Substitutions in an antibody Fv against the Doc toxin

A surface that mixes aromatic rings, arginines and exposed backbone asks a binder to cover greasy side chains without stranding polar groups away from water. This site on Doc, the death on curing toxin from Actinomycetes, posed that problem across its helices, strands and loops. All structures and binding changes described here were computed rather than measured.

Target sequence: MTYLIVLGGDAEDDIVGILEWSVNHFGSSVRDGYLALIEAVLARIADDPELPGSRDRDDLGLGLRTVHLRTGRDEVSPAVRRIANPRHFVVYRQVDEVIEVVRLLHDAMHIPARRILE

Starting Fv: VH: QVQLVQSGAEVKKPGASVKVSCKASGYTFTYYYINWVRQAPRQGLEWMGMIEAAYGNTRYAQKFKDRVTMTRDTSTSTVYMELSSLRSEDTAVYYCARAVDYIGIKLGLDYWGQGTLVTVSS VL: DIVMTQTPLSLSVTPGQPASISCRSSESLLDSDDFSLLYWYLHKPGQPPQLLIYLVSKRASGVPDRFSGSGSGTDFTLKISRVEAEDVGVYYCMQQLQPPHTFGGGTKVEIK

Predicted complex (target, then binder):
Amino acid sequence: MTYLIVLGGDAEDDIVGILEWSVNHFGSSVRDGYLALIEAVLARIADDPELPGSRDRDDLGLGLRTVHLRTGRDEVSPAVRRIANPRHFVVYRQVDEVIEVVRLLHDAMHIPARRILE
Amino acid sequence: QVQLVQSGAEVKKPGASVKVSCKASGYTFTYYYINWVRQAPRQGLEWMGMIEAAYGNTRYAQKFKDRVTMTRDTSTSTVYMELSSLRSEDTAVYYCARAVDYIGIKLGLDYWGQGTLVTVSS
Amino acid sequence: DIVMTQTPLSLSVTPGQPASISCRSSESLLDSDDFSLLYWYLHKPGQPPQLLIYLVSKRASGVPDRFSGSGSGTDFTLKISRVEAEDVGVYYCMQQLQPPHTFGGGTKVEIK
């Protein structure tokens, strides 16, 4: 019961932007820590798209869900730099047998639902 | 280029209020806090408080809590700091400064406005 | 409130010579991610303050490598390996561990 994760183009760009910003300001250990956190949360979504801490976000678009990266903090290897207060959540939806990751958004961002799906 | 442009110098009488503006450009305004820091003549830097641009949540230093109000207008990317019941010791240069918490790790106050001199005299 | 104490209050330095500024906090500045939330700012005459060093030792963009920061816990140091005329101003340490965010009293650096 593990779903396939597919990153949309906008989600890939969001991840690249977050990781580039992280390495430029704090170095590779922080970038690697944030990447590991993203991967841990994506793995949890793949195991259960309705995982604890996730929310229905039909207000952002029919079938969309979100989960904050903070929910995966304790799922990351202790060998990797810990990120205690991450600031992004994952926007995703299930399409048949696939989980499509639509965006990674900063938790201070306000985005109209129409722009997320376009 | 990131810029914070503040309103011009003000002269006020004791007991009045002053409202200083800080207009941001060159970055995504709602991702950052704006802090206010002042420097009285021949004194060091003093933190007054901060405002979250996205939702308007504020945190004030206890010293100013009853006299300061910080607000923002996301449509113009502008933050305001209003200080009431002015006293002569409030004469200072007031700075706005951007605080970064993009990934939850604090970068510090990386860009500062040019400063606004507020003079309180009778 | 976390009190930040800087020494010395002023330095008069021959050009090309090193300078060292001490900052001590009343409490540990270590956060839950093992970062010490200690920052250094330079306030040059006629300019707003500028960030020099973040997280104890990381140089802000455009800051020359003659500036270095070190320390941990409650004791921190800013060093300038060779002081130049453009380094004149007042240096402040600052903590961002908890509000109110507080600055040290400042260290004025002058050229002899």

Binder residues are labelled HC (heavy chain) or LC (light chain), and unlabelled residues belong to the target. Numbering is sequential along each chain, with no antibody scheme applied. Each variant was built on the template, meaning the best design so far.

HC I103A shortened a CDR-H3 isoleucine that lay against W21, S22, F26 and Y34. It rendered the binder far less sticky in the prediction. No reliable pose emerged, but a lone methyl group probably could not fill the space among those rings.

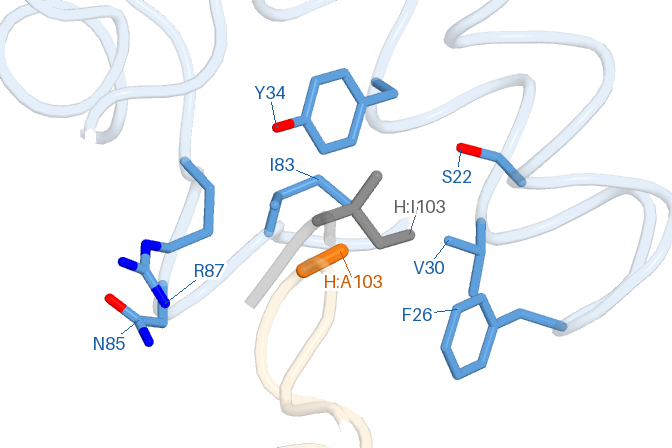
HC I103A is shown with S22, F26 and Y34, the old side chain in gray, the new in orange and target residues in blue. Dashes in these pictures mark polar contacts in a single prediction; the description keeps to bonds found in a majority of the models.

HC Y55F removed the hydroxyl from a CDR-H2 tyrosine that hydrogen-bonded to the D107 backbone and rested on A108. Predicted association was on par with the template, which was kept. Phenylalanine retained the A108 contact without the bond, suggesting that the bond added little.

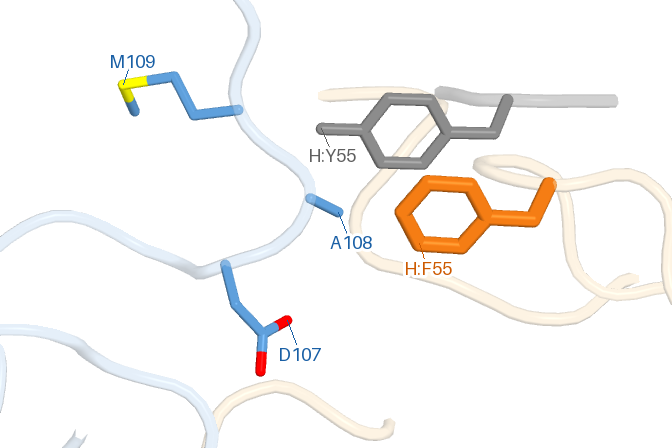
HC Y55F is shown with D107, A108 and M109.

HC L107H put a polar ring in place of a CDR-H3 leucine that touched H25. What it produced was weaker predicted binding. The complex could not be modelled with confidence, though histidine may cover H25 less well than a nonpolar side chain does.

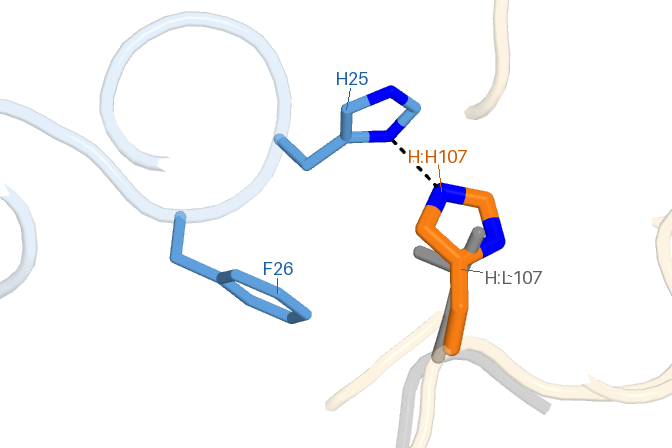
HC L107H is shown with H25 and F26.

HC T30R and HC Y102F came together. The CDR-H1 threonine grazed A108, while the CDR-H3 tyrosine contacted I18, W21, H88 and H106 and bonded to H106 through its own backbone. This variant's modelled engagement likely faded. With two changes and no dependable structure, neither could be assigned the loss.

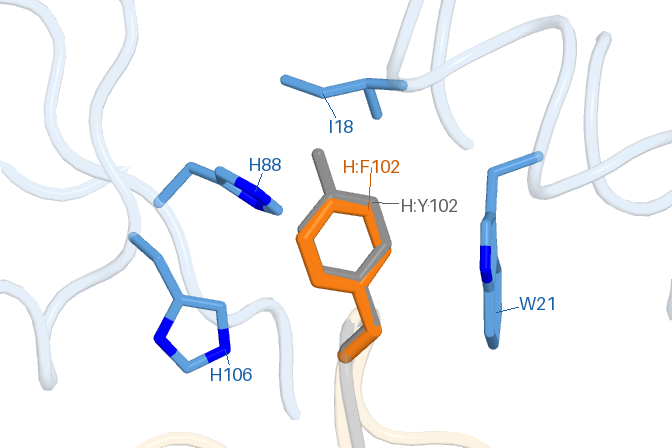
HC Y102F is shown with I18, W21, H88 and H106.

HC Y102L alone exchanged that same ring for a branched aliphatic group. The computed verdict was destabilizing for binding. The pose was uncertain, so a need for broader packing in this particular template was only a possibility.

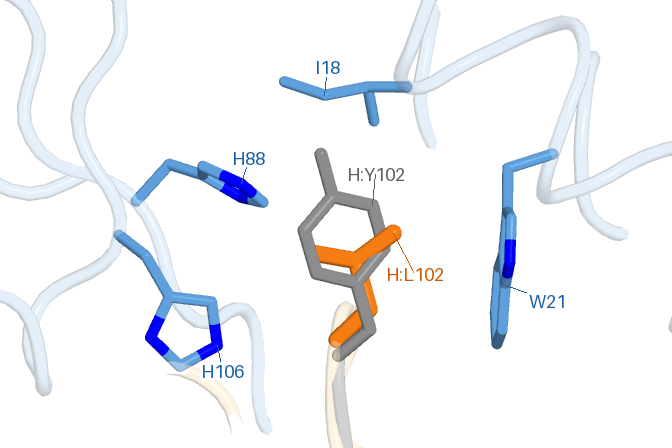
HC Y102L is shown with I18, W21, H88 and H106.

LC D33N neutralized a CDR-L1 aspartate that touched A84 and hydrogen-bonded to its backbone. Predicted binding went up, and the variant became the template. Asparagine kept the A84 bond and added one from its own backbone to R81. An amide can both donate and accept hydrogen bonds, which may suit exposed loop backbone better than a carboxylate.

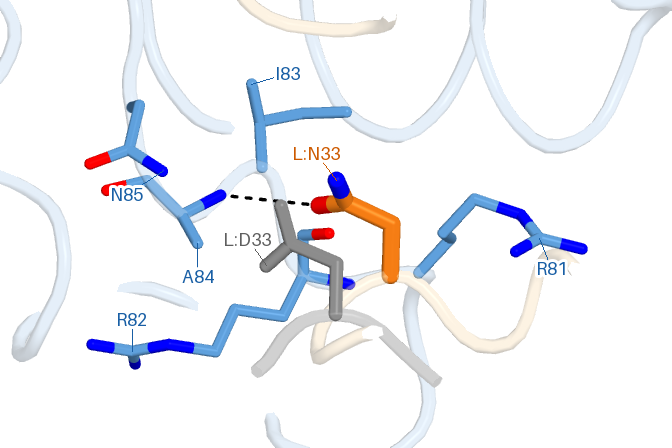
LC D33N is shown with the target loop from R81 to N85.

HC Y102F was then made alone on the new template, where the tyrosine still met I18, W21, H88 and H106. It left the binder no more or less sticky in the model and was not adopted. The packing survived, the backbone bond to H106 disappeared, and LC K58 gained a bond to the F26 backbone. The hydroxyl appeared dispensable here.

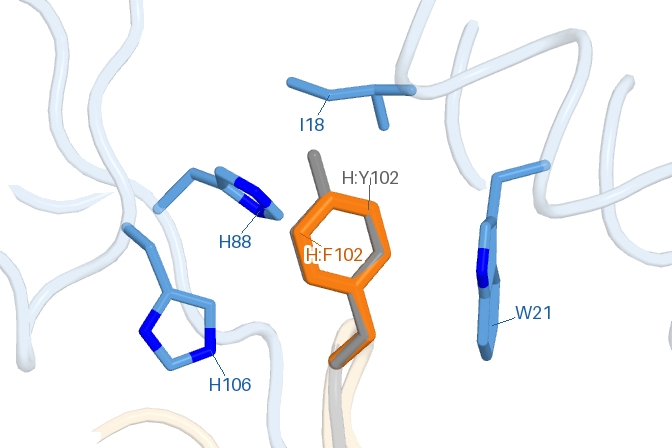
HC Y102F is drawn among I18, W21, H88 and H106.

HC D101F replaced a CDR-H3 aspartate that held R87 through a salt bridge and a backbone hydrogen bond. Predicted association was strongly disfavored relative to the template. No trustworthy pose resulted, but the bulky, uncharged ring presumably deprived R87 of a charge partner.

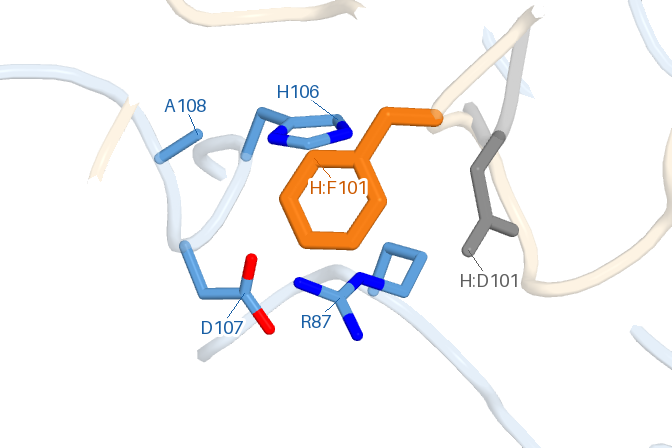
HC D101F is shown with R87, H106, D107 and A108.

HC Y102L was also repeated, removing the ring beside I18, W21, H88 and H106 with LC D33N now present. The result was essentially unaltered predicted binding, and the template stayed. Leucine kept W21, H88 and the backbone bond to H106. Its different outcome on the starting design suggested that the ring's value depended on the rest of the interface.

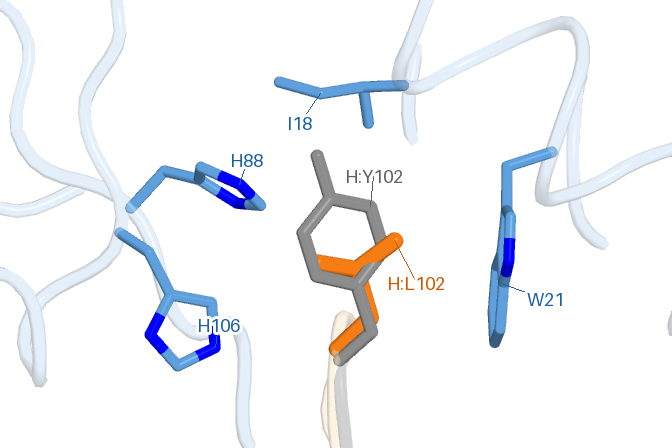
HC Y102L is drawn among I18, W21, H88 and H106.

HC E52R reversed the charge of a CDR-H2 glutamate paired with R87, while LC F35Y added a hydroxyl to a CDR-L1 ring lying against V30 and R81. Modelled engagement likely fell away sharply, and no convincing pose was found. Repulsion from R87 was plausible, as was a poorly accommodated hydroxyl, but the two could not be separated.

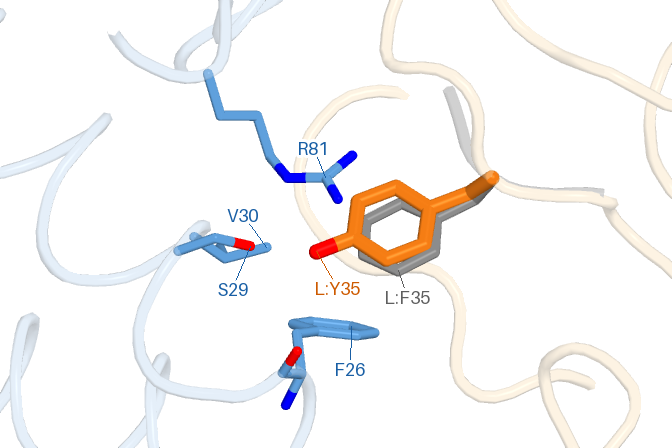
LC F35Y, laid onto the earlier design's pose, is shown with F26, S29, V30 and R81.

LC L55Y enlarged a CDR-L2 leucine in contact with F26. The change was computed to be strongly destabilizing for binding. Its geometry remained unresolved, though tyrosine may have been too large for the space beside F26.

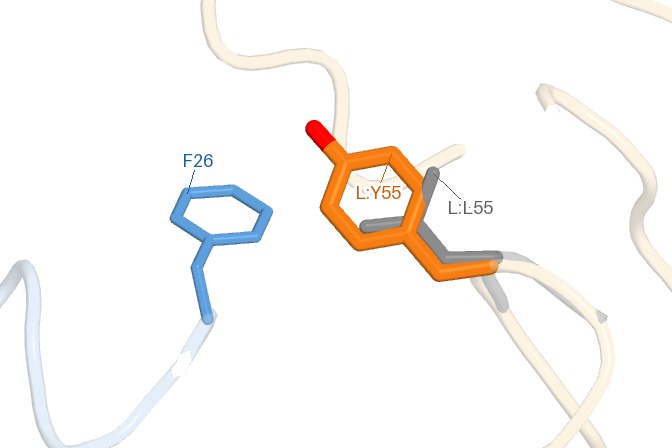
LC L55Y, laid onto the earlier design's pose, is shown with F26.

LC S32E gave a longer, acidic side chain to a CDR-L1 position that only brushed A84. Predicted binding rose, and the substitution joined the template. Glutamate packed against A84 and hydrogen-bonded to N85, so its extra reach probably let it engage the loop.

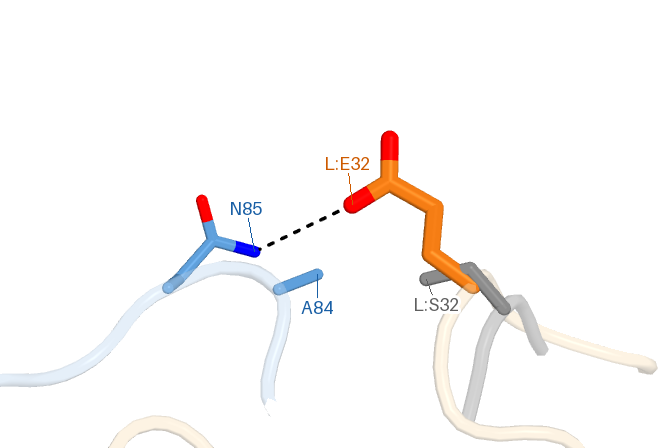
LC S32E is shown with A84 and N85.

HC T30L changed the threonine at the edge of A108, and HC V100S changed a CDR-H3 valine resting on W21. Together they made the binder stickier in the prediction, and both were carried forward. Each new residue made only glancing contact with the same partner. LC K58 gained a bond to the F26 backbone, while the HC E52 salt bridge, the HC D101 backbone bond to R87 and the HC Y102 contact with I18 were lost. These contacts did not explain the gain, and neither substitution could be credited alone.

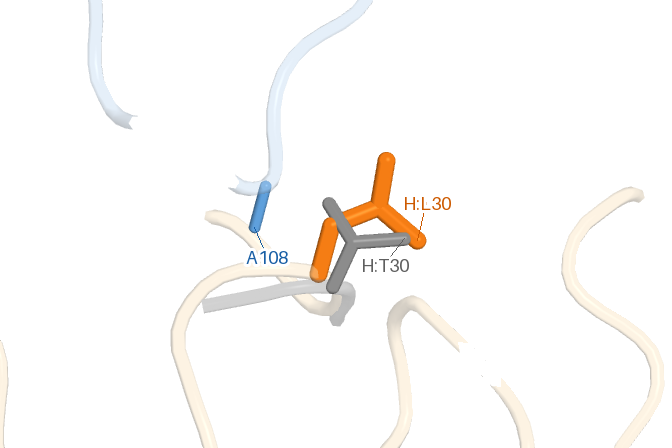
HC T30L is shown with A108.

HC Y102R was paired with LC Y54L. The first tyrosine lay against W21, H88 and H106, and the second, in the framework, touched H25 and F26 and bonded to the H25 backbone. Predicted association was heavily disfavored against the template. Arginine kept only W21 and the backbone bond to H106, and leucine kept only F26. LC K58 lost its F26 bond, although HC D101 regained its backbone bond to R87. Thinner packing at both sites probably contributed.

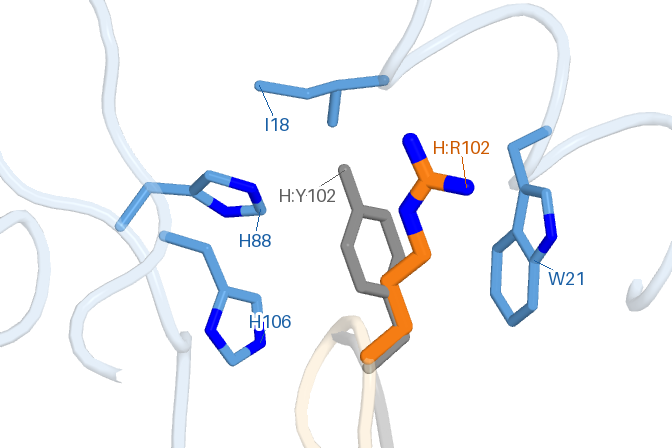
HC Y102R is shown with I18, W21, H88 and H106.

HC I103G deleted the side chain nestled among W21, S22, F26 and Y34. It produced much weaker predicted binding and no credible pose. As with alanine, lost nonpolar bulk was the likely cause, and glycine may also have loosened the loop.

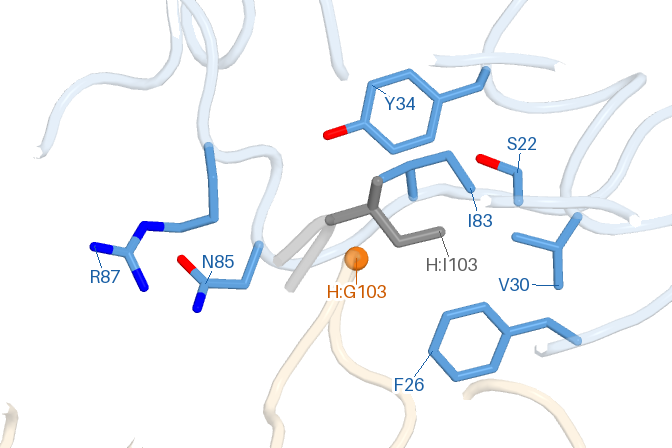
HC I103G is shown with S22, F26, V30 and Y34.

HC Y31V shrank a CDR-H1 residue touching H106 and M109, while LC Y54F removed the hydroxyl from the tyrosine on H25 and F26. Engagement likely weakened in the model. Valine kept both partners, whereas phenylalanine held F26 but lost H25. Both variants that altered LC Y54 thus gave up H25 and fared worse, which suggested a useful contact, although neither isolated it.

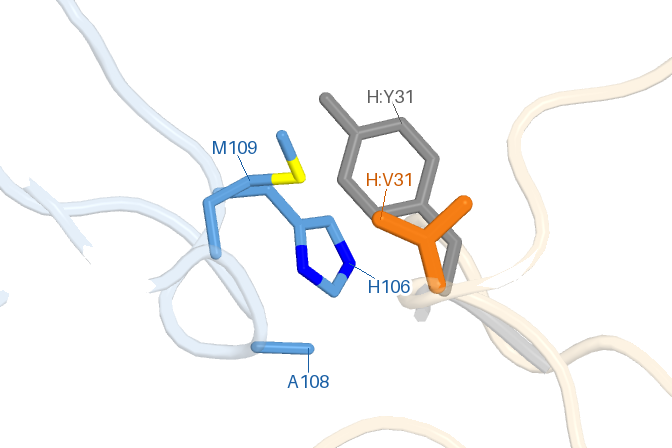
HC Y31V is shown with H106, A108 and M109.

HC L30I moved the branch point of the CDR-H1 leucine that skimmed A108. The computed verdict was neutral for binding, and leucine was retained. Isoleucine packed against M109, apparently to little benefit at this peripheral position.

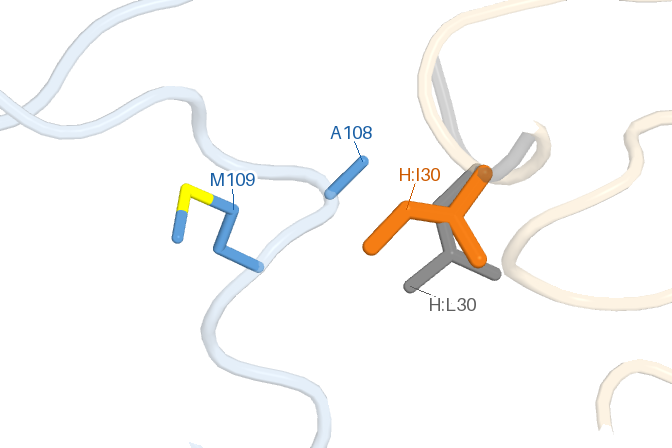
HC L30I is shown with A108 and M109.

The best design overall carried HC T30L, HC V100S, LC S32E and LC D33N. It was predicted to bind far better than the start, with a confidently modelled interface.

Final Fv: VH: QVQLVQSGAEVKKPGASVKVSCKASGYTFLYYYINWVRQAPRQGLEWMGMIEAAYGNTRYAQKFKDRVTMTRDTSTSTVYMELSSLRSEDTAVYYCARASDYIGIKLGLDYWGQGTLVTVSS VL: DIVMTQTPLSLSVTPGQPASISCRSSESLLDENDFSLLYWYLHKPGQPPQLLIYLVSKRASGVPDRFSGSGSGTDFTLKISRVEAEDVGVYYCMQQLQPPHTFGGGTKVEIK

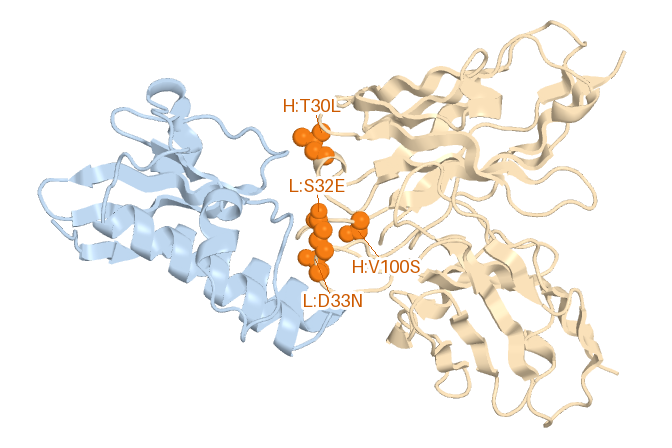
The final complex is shown with the target in pale blue, the binder in pale orange and side chains that differ from the start as orange spheres.

For this target, the predictions favored a bulky nonpolar side chain at HC 103 among the helical aromatics, and an acid at HC 101 facing R87. HC 102 accepted tyrosine, phenylalanine or leucine against W21 and H88 once LC D33N was present. Around H25 and F26, they favored leucine at HC 107 and LC 55 and, less certainly, tyrosine at LC 54. Along the loop from R81 to N85, they favored a neutral amide at LC 33 and the longer reach of glutamate at LC 32. HC L30 and HC S100 were supported only as a pair.

The predictions argued against shrinking HC I103, trading HC D101 for a hydrophobic ring, or placing histidine at HC 107 or tyrosine at LC 55. Arginine at HC 52 or HC 102 also looked risky, though each was tested only alongside another substitution.